# Fitting a nanobody to phosphoribosyl-AMP cyclohydrolase

A glutamate juts from a helix of bacterial phosphoribosyl-AMP cyclohydrolase, an enzyme of histidine biosynthesis. It lies in the middle of the site our nanobody covers, among charged neighbors and small alanines, with a strand and loop nearby.

Target sequence: MDEQRDTTDRFLPRFDAAGLVTAIVVDADTQALLMVAHMNADAIEATRATGQAHFWSRSRSALWRKGETSGNGLTLVEMRVDCDQDALLLRVKPAGPACHTGRRSCFYRRVEADGGLTFLADDAQG

Starting nanobody: QVQLQESGGGLVQAGGSLRLSCKASGIIFSISIMTWYRQAPGKERELVALILSSGSTYTVDSVKGRFTISRDNVQNTVYLEMNNLKPEDTAVYYCNAFERGTYTSYWGQGTQVTVSS

This is the structural model for those sequences.
């Protein structure tokens, strides 16, 4: 099965035991990594049907859409799948900050050799 | 030929209720994703609610708790129950069907909902 997933031209997502795949979200124009989330089959279908990225919340057991109240949605440009189809790459056009903190990316801190975090300057803050 | 026919729109006072229907033909309804959108004057068309072939739903926050989407796979019809209507809900409401097998989207002609203050 896994060998067929990396050679087939068919979209056959390999969900984990919880029914999820990892979704990696990048800015389609800049290639900046924006966030990582999870999708189940319903989230994938909703995203493809609407052109707006939908994800699955494990804690709420519900679909959610980024930026629903703020208008900072993630318009899908392209969905790619990794070689064994257990992760998705969503190339999007963000309408604003992709992170709930108001930052362009959720990856705004570097883990240092001593185990501490350093906040990174990014162009969306300034 | 695919056809989506919305009905159930009209004029209603604030606080009132309407039930929109969208009957589909020419598609395999049971595996299609059905969505309601709306477009107010001078605004872009926006997602209101969707219902997947599995029966799972998503409703936008602005209407959550007031609007409920449902489907009848025997009658090939999707519904939008709209309660506690507000003037801000005034729009043309569009039915959309996304057919998974062809990855093709189809649109109805729309039905006007007008909520008087």
């Amino acid at each position: 099965m896994d060998e067929q997933r990396d050679t087939t031209d068919r979209f056959l997502p390999r969900f984990d035991a919880a029914g999820l795949v990892t979704a990696i979200v990048v800015d389609a124009d800049t290639q900046a990594l924006l966030m990582v989330a999870h999708m189940n089959a319903d989230a994938i279908e909703a995203t493809r049907a609407t052109g707006q990225a939908h994800f699955w919340s494990r804690s709420r057991s519900a679909l959610w859409r980024k930026g629903e109240t703020s208008g900072n949605g993630l318009t899908l440009v392209e969905m790619r799948v990794d070689c064994d189809q257990d992760a998705l790459l969503l190339r999007v056009k963000p309408a604003g900050p992709a992170c709930h903190t108001g930052r362009r990316s959720c990856f705004y801190r570097r883990v240092e050799a001593d185990g501490g975090l350093t906040f990174l300057a990014d162009d969306a803050q300034g | 030929q695919v056809q989506l026919q919305e009905s159930g729109g009209g004029l209603v006072q604030a606080g009132g209720s309407l039930r929109l229907s969208c009957k589909a033909s020419g598609i395999i309804f049971s595996i299609s994703i059905m969505t309601w959108y709306r477009q107010a004057p001078g605004k872009e068309r926006e997602l209101v609610a969707l219902i997947l072939s599995s029966g799972s739903t998503y409703t936008v926050d602005s209407v959550k708790g007031r609007f409920t989407i449902s489907r009848d796979n025997v009658q090939n019809t999707v519904y939008l129950e709209m309660n506690n209507l507000k003037p801000e809900d005034t729009a043309v409401y569009y039915c959309n069907a996304f057919e998974r097998g062809t990855y093709t989207s189809y649109w109805g002609q729309g039905t006007q909902v007008t909520v008087s203050s």

All structures and outcomes here are model-based predictions, and none has been checked by experiment. Numbering runs sequentially along each chain, without an antibody numbering scheme.

The glutamate is Glu45, and it forms a salt bridge with the nanobody's Arg100. Its helical stretch also presents Asp42, Ala46, Arg48, Ala49 and Thr50. Beside these, the target's His54, Leu63, Trp64, Arg65 and Glu68 form a second patch. Every mutation is in the nanobody, and each mutant is built on and compared with the current lead, initially the starting design.

## S54G, F98L and Y103I

This mutant is strongly disfavored by the calculation. In CDR3, Phe98 lies against the target's Arg48 and Ala49, while Tyr103 contacts and hydrogen-bonds to Arg48. Ser54 in CDR2 only grazes Asp42. The mutant cannot be placed reliably on the target, perhaps because leucine and isoleucine lack the flat faces that suit an arginine's guanidinium group.

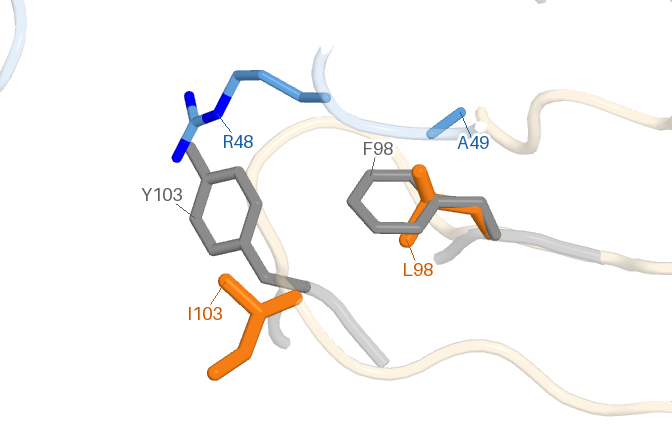
F98L and Y103I laid onto the earlier pose near the target's Arg48 and Ala49, with old side chains gray, new ones orange and target residues blue. These views use one predicted model apiece and draw its polar contacts as dashes; the text follows the consensus of the predictions, so the two can differ.

## L50P, T57S and T59N

These CDR2 mutations are predicted to weaken binding greatly, and no dependable complex emerges. Leu50 rests on the target's Ala46, whereas Thr57 and Thr59 merely brush Leu63 and Glu68. Proline is the likeliest culprit, since it shortens the side chain and removes a backbone hydrogen-bond donor.

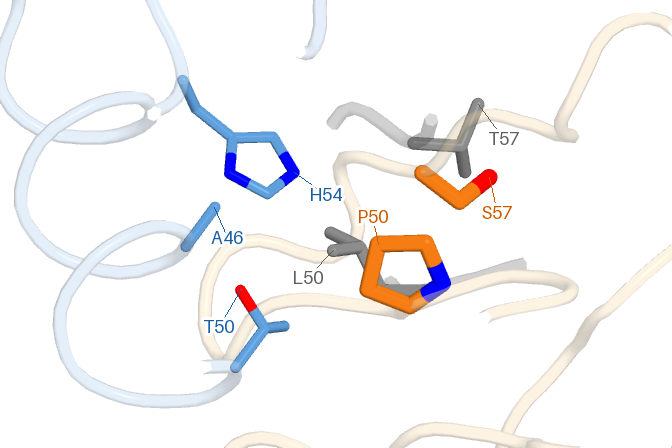
L50P and T57S, with the target's Ala46, Thr50 and His54.

## T59Y and R100N

The calculation strongly disfavors this pair and finds no convincing binding mode. Thr59 has little contact to lose, but Arg100 in CDR3 supplies the salt bridge to the target's Glu45. Short, neutral asparagine cannot reproduce that pairing, which may explain the result.

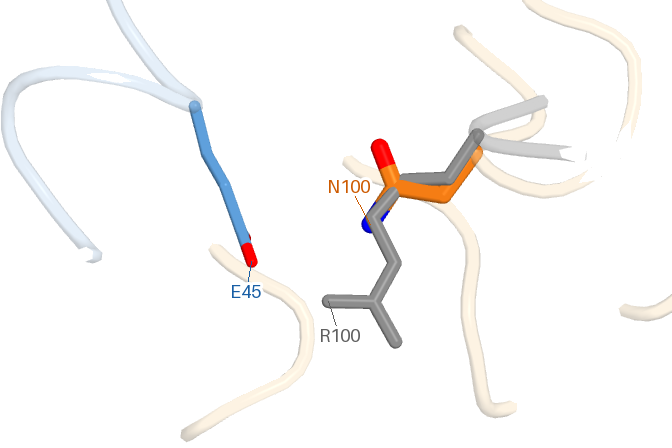
R100N laid onto the earlier pose, beside the target's Glu45.

## I33L and F98Y

Together, these mutations are predicted to strengthen binding. Ile33 in CDR1 touches the target's Glu45 and Ala49. Leucine keeps both and reaches Ala46, although the nanobody's Leu52 loses its own contact there. Tyr98 covers Arg48 and Ala49 as phenylalanine did. Nonpolar side chains suit this alanine-bearing helix face, and the gain may reflect a closer fit. Both mutations enter the current lead.

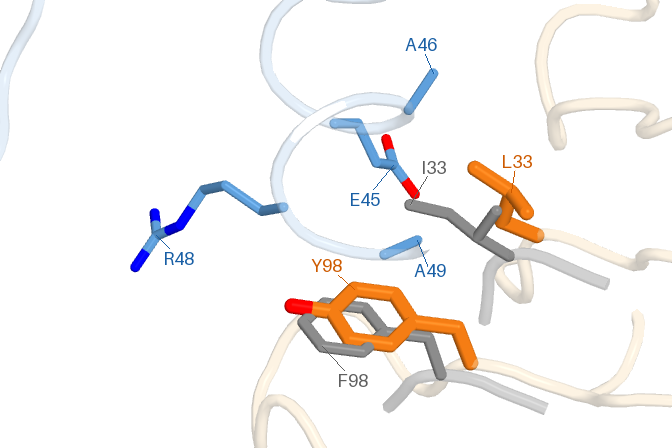
I33L and F98Y against the target's Glu45, Ala46, Arg48 and Ala49.

## L52N and R100P

Predicted binding is much weaker with this pair, and the nanobody's placement becomes uncertain. Leu52 in CDR2 nestles against the target's Asp42 and Glu45, and asparagine offers a more polar surface for that job. Proline removes the charge Arg100 presents to Glu45 and constrains the CDR3 backbone. Either change could be responsible.

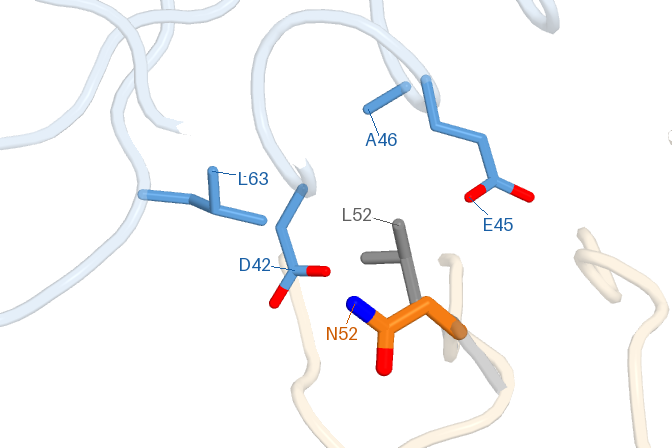
L52N laid onto the earlier pose, near the target's Asp42, Glu45, Ala46 and Leu63.

## L52M and Y103I

This mutant is disfavored by the calculation. Flexible Met52 retains leucine's contacts with the target's Asp42 and Glu45 and extends to Ala46 and Leu63. Ile103, however, has no lasting contact with the target, where tyrosine lay against Arg48. Losing that ring may outweigh anything methionine adds.

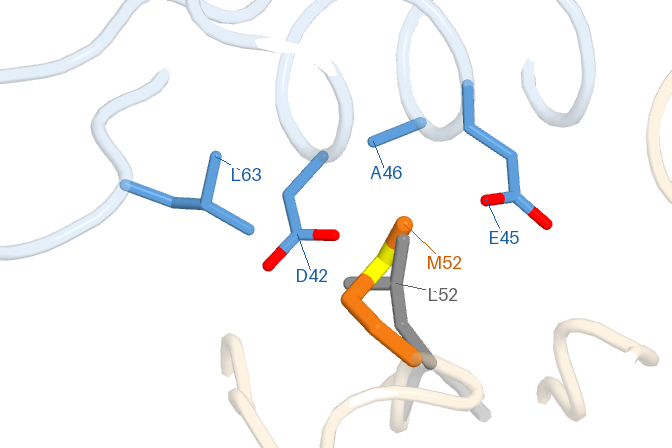
L52M among the target's Asp42, Glu45, Ala46 and Leu63.

## L33F and S56T

These mutations are predicted to weaken binding sharply, leaving no trustworthy pose. Leu33 fits against the target's Glu45, Ala46 and Ala49, where a rigid phenyl ring may be too bulky. Ser56 in CDR2 hydrogen-bonds to Asp42, and threonine preserves the necessary hydroxyl, so suspicion falls mainly on Phe33.

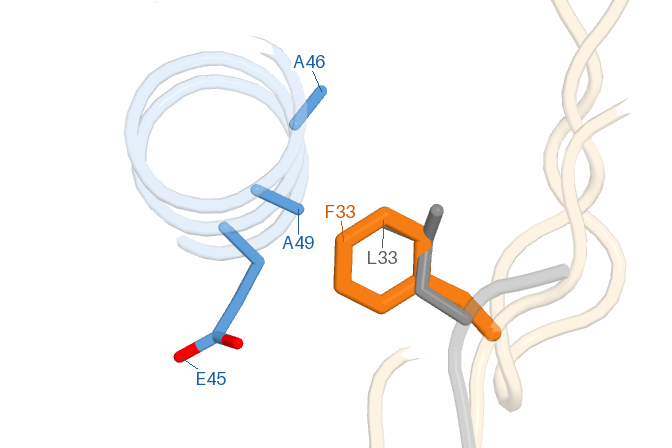
L33F beside the target's Glu45, Ala46 and Ala49.

## T59D and R100N

Here the calculation is strongly unfavorable and settles on no clear complex. Asparagine again removes the charge that pairs with the target's Glu45. Aspartate also brings a negative charge to position 59, at the fringe of Glu68. Both changes plausibly suit this acidic surface poorly.

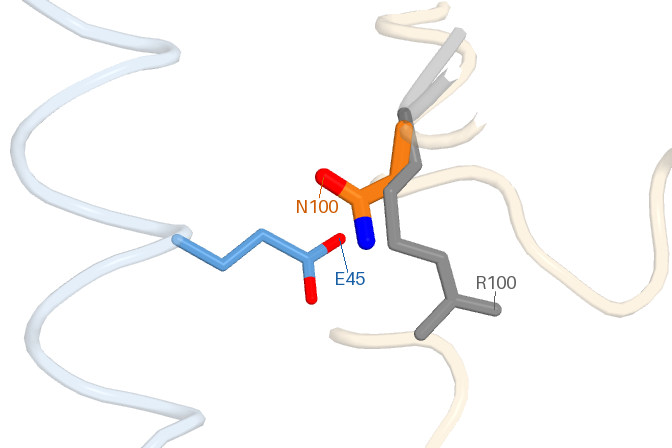
R100N next to the target's Glu45.

## L33I, L50F and S54A

A large loss of binding is predicted for this mutant, whose position on the target is unresolved. Ile33 simply restores the starting residue. In the current lead, Leu50 touches the target's Ala46 and His54, and Ser54 hydrogen-bonds to Asp42. Phenylalanine may crowd the first spot, while alanine lacks the hydroxyl for the second.

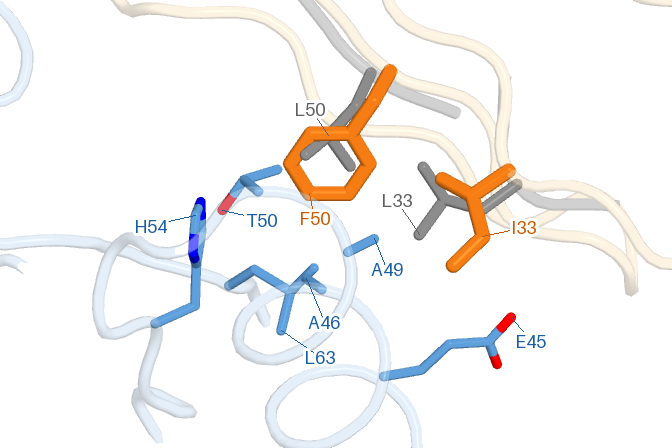
L50F and L33I, with the target's Glu45, Ala46, Ala49, Thr50, His54 and Leu63.

## Y98L and Y103P

This CDR3 pair is heavily disfavored, with no credible modelled arrangement. Both tyrosines lean on the target's Arg48, and Tyr98 also covers Ala49. As in the earlier Leu98 mutant, both rings disappear at once. That suggests Arg48 prefers aromatic neighbors, though proline could also distort the loop.

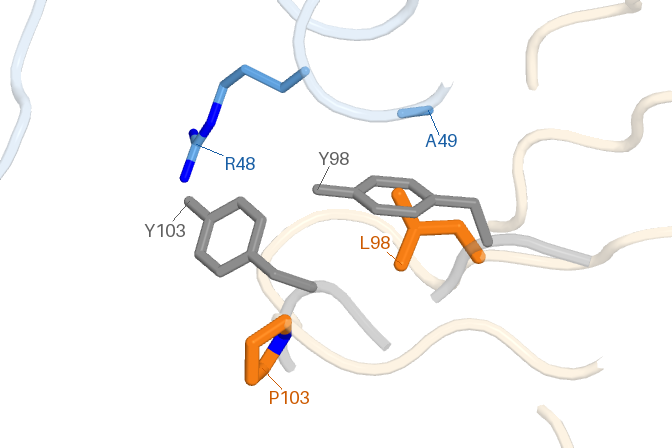
Y98L and Y103P near the target's Arg48 and Ala49.

## S56T and T57Y

The calculation favors this CDR2 pair. Thr56 keeps serine's hydrogen bond to the target's Asp42 and, with its extra methyl group, also sits snugly against Asp42 and Leu63. Tyr57 only skims Leu63, as threonine did, so the contacts reveal no role for it. Both join the current lead. Threonine's acceptance here adds to the suspicion that Phe33 caused the earlier loss.

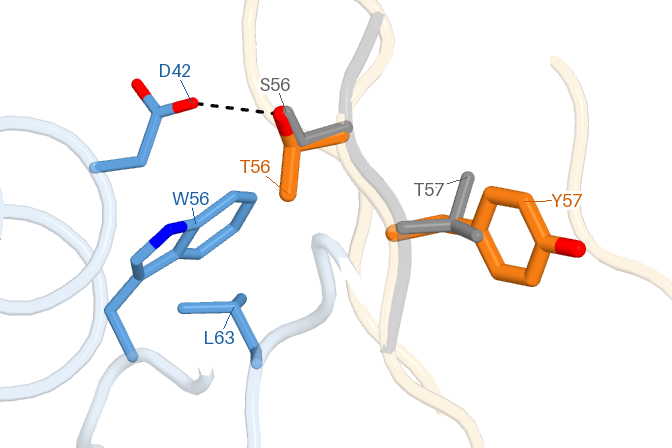
S56T and T57Y, with the target's Asp42, Trp56 and Leu63.

## L33V, Y58F and Y98W

Binding is predicted to strengthen with this combination. Val33 keeps the target's Glu45 and Ala49 but gives up Ala46. Trp98 spreads a larger ring over Glu45, Arg48 and Ala49, all of which tyrosine touches in the current lead. The framework's Leu47 gains contact with Thr50.

In CDR2, Phe58 loses tyrosine's hydrogen bonds to the target's Arg65 and Glu68 yet stays against His54, Leu63, Trp64, Arg65 and Glu68. The ring therefore seems to matter more than its hydroxyl. No single mutation can take the credit, and all three pass into the current lead.

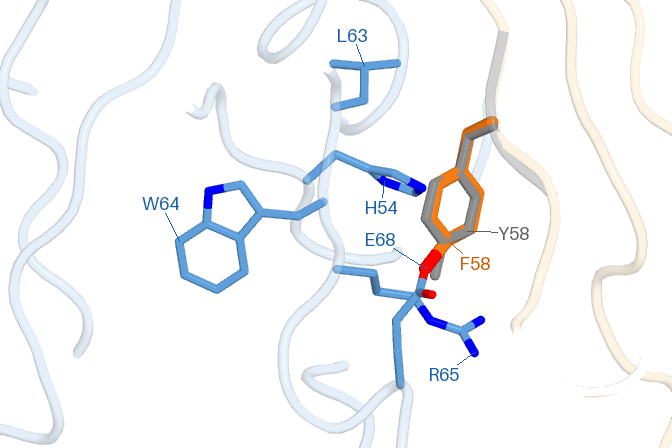
Y58F against the target's His54, Leu63, Trp64, Arg65 and Glu68.

## L50F and S53Y

This CDR2 mutant is strongly disfavored by the calculation. Phe50 adds the target's Thr50 and Leu63 to leucine's Ala46 and His54, and Tyr53 presses on Glu45, which serine hardly reached. Meanwhile the nanobody's Val33 and Leu52 lose Glu45, and Leu47 loses Thr50. The bulky rings appear to win their contacts by disturbing their neighbors' fit.

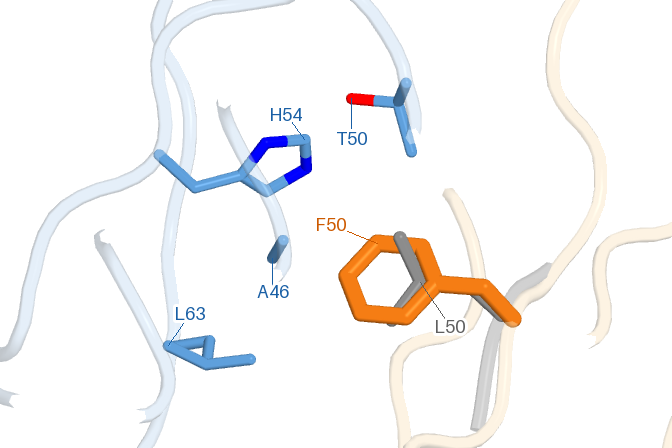
L50F among the target's Ala46, Thr50, His54 and Leu63.

## L50Q and F58L

These mutations are predicted to weaken binding substantially, and the model cannot seat the nanobody reliably. Glutamine puts a polar amide where Leu50 meets the target's Ala46 and His54. Leucine replaces the Phe58 ring that spans the patch around Leu63 and Trp64. Both changes probably erode the nonpolar fit.

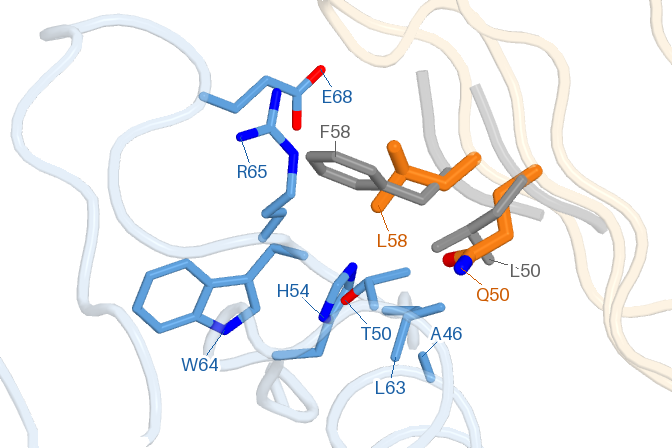
F58L and L50Q, with the target's Ala46, Thr50, His54, Leu63, Trp64, Arg65 and Glu68.

## F58E and Y103F

The calculation disfavors this pair. Glu58 hydrogen-bonds to the target's His54 and forms a salt bridge with Arg65, but it abandons Leu63 and Trp64 and sits near the like-charged Glu68. Phe103 stays against Arg48, as tyrosine did.

Elsewhere, the nanobody's Leu47 shifts from Thr50 to Arg65, Leu52 shifts from Glu45 to Ala46, and Trp98 loses Glu45, to which Ser53 now hydrogen-bonds. The new polar contacts apparently fail to repay the lost ring and the repulsion.

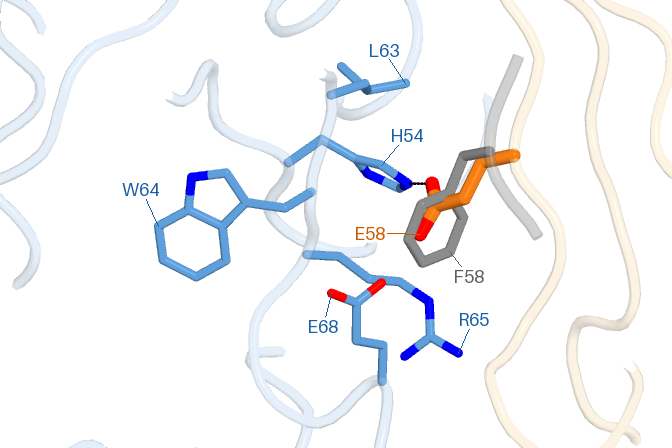
F58E near the target's His54, Leu63, Trp64, Arg65 and Glu68.

## T35Q and L50S

Far weaker binding is predicted for this mutant, which has no well-defined pose. Thr35 in CDR1 lies at the edge of the target's Thr50, and glutamine adds length there. Serine is small and polar, so it may leave a gap where Leu50 meets Ala46 and His54.

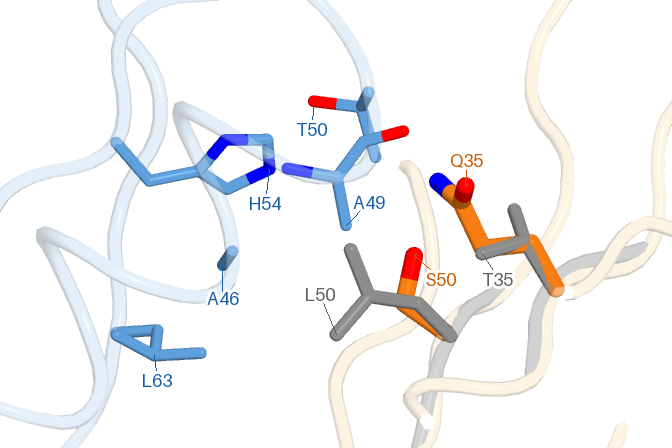
L50S and T35Q laid onto the earlier pose, with the target's Ala46, Ala49, Thr50, His54 and Leu63.

## T59E, R100P and Y103F

This combination is strongly disfavored, and its binding mode is uncertain. Proline cannot supply Arg100's salt bridge to the target's Glu45, and Glu59 introduces an acid near Glu68. Phe103 retains a ring that met Arg48 in an earlier mutant, making it the least likely cause.

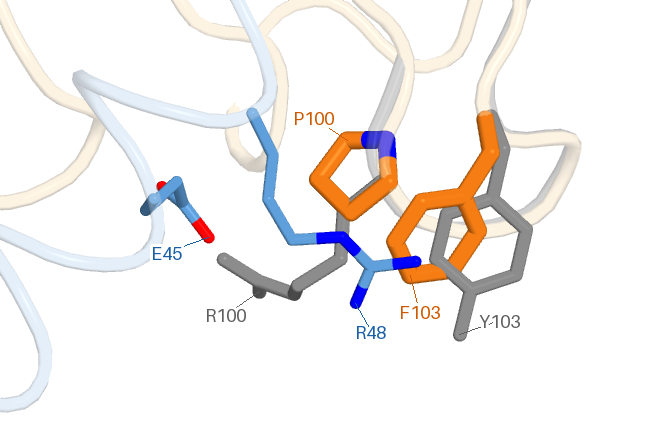
Y103F and R100P laid onto the earlier pose, beside the target's Glu45 and Arg48.

## L52G and N96S

The calculation predicts a steep drop in binding and yields no reliable complex. Glycine removes the side chain that Leu52 sets against the target's Asp42 and Glu45, and it may loosen CDR2. Asn96 in CDR3 has no persistent target contact, so any effect of serine is probably indirect.

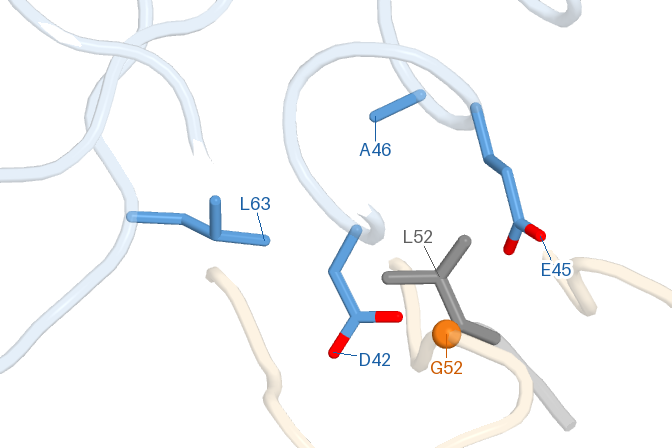
L52G near the target's Asp42, Glu45, Ala46 and Leu63.

## The resulting design

The best design overall comes from the L33V, Y58F and Y98W mutant. Relative to the start, it carries I33V, S56T, T57Y, Y58F and F98W. It is predicted to bind much more strongly than the starting nanobody, although confidence in the modelled interface is only moderate.

Final nanobody: QVQLQESGGGLVQAGGSLRLSCKASGIIFSISVMTWYRQAPGKERELVALILSSGTYFTVDSVKGRFTISRDNVQNTVYLEMNNLKPEDTAVYYCNAWERGTYTSYWGQGTQVTVSS

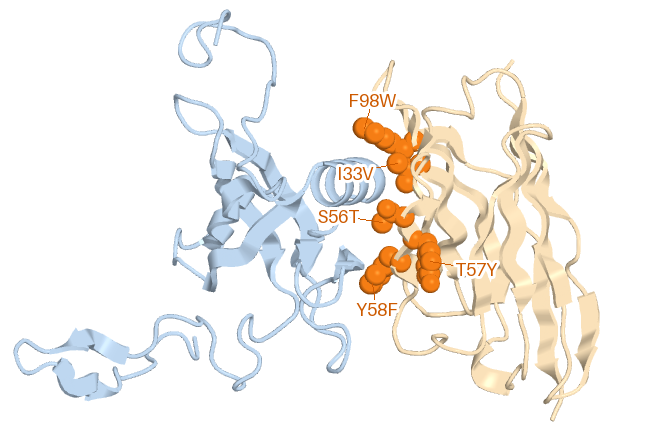
The final complex, with the target pale blue, the nanobody pale orange and side chains that differ from the start as orange spheres.

## What this target wants

Because every mutant combines changes, these preferences are inferences. Along the target's helix, the predictions favor a modest aliphatic residue at nanobody position 33 and leucines at 50 and 52. They also favor hydroxyls at 54 and 56 for Asp42, arginine at 100 for Glu45, and aromatic rings at 98 and 103 beside Arg48. On the neighboring patch around Leu63 and Trp64, they favor an aromatic ring at 58, with no apparent need for a hydroxyl.

The calculations argue against phenylalanine at 33 or 50, polar or very small replacements for Leu50 and Leu52, and prolines at contact positions. They also discourage removing Arg100, stripping the rings from 58, 98 or 103, and adding acids near the target's Glu68.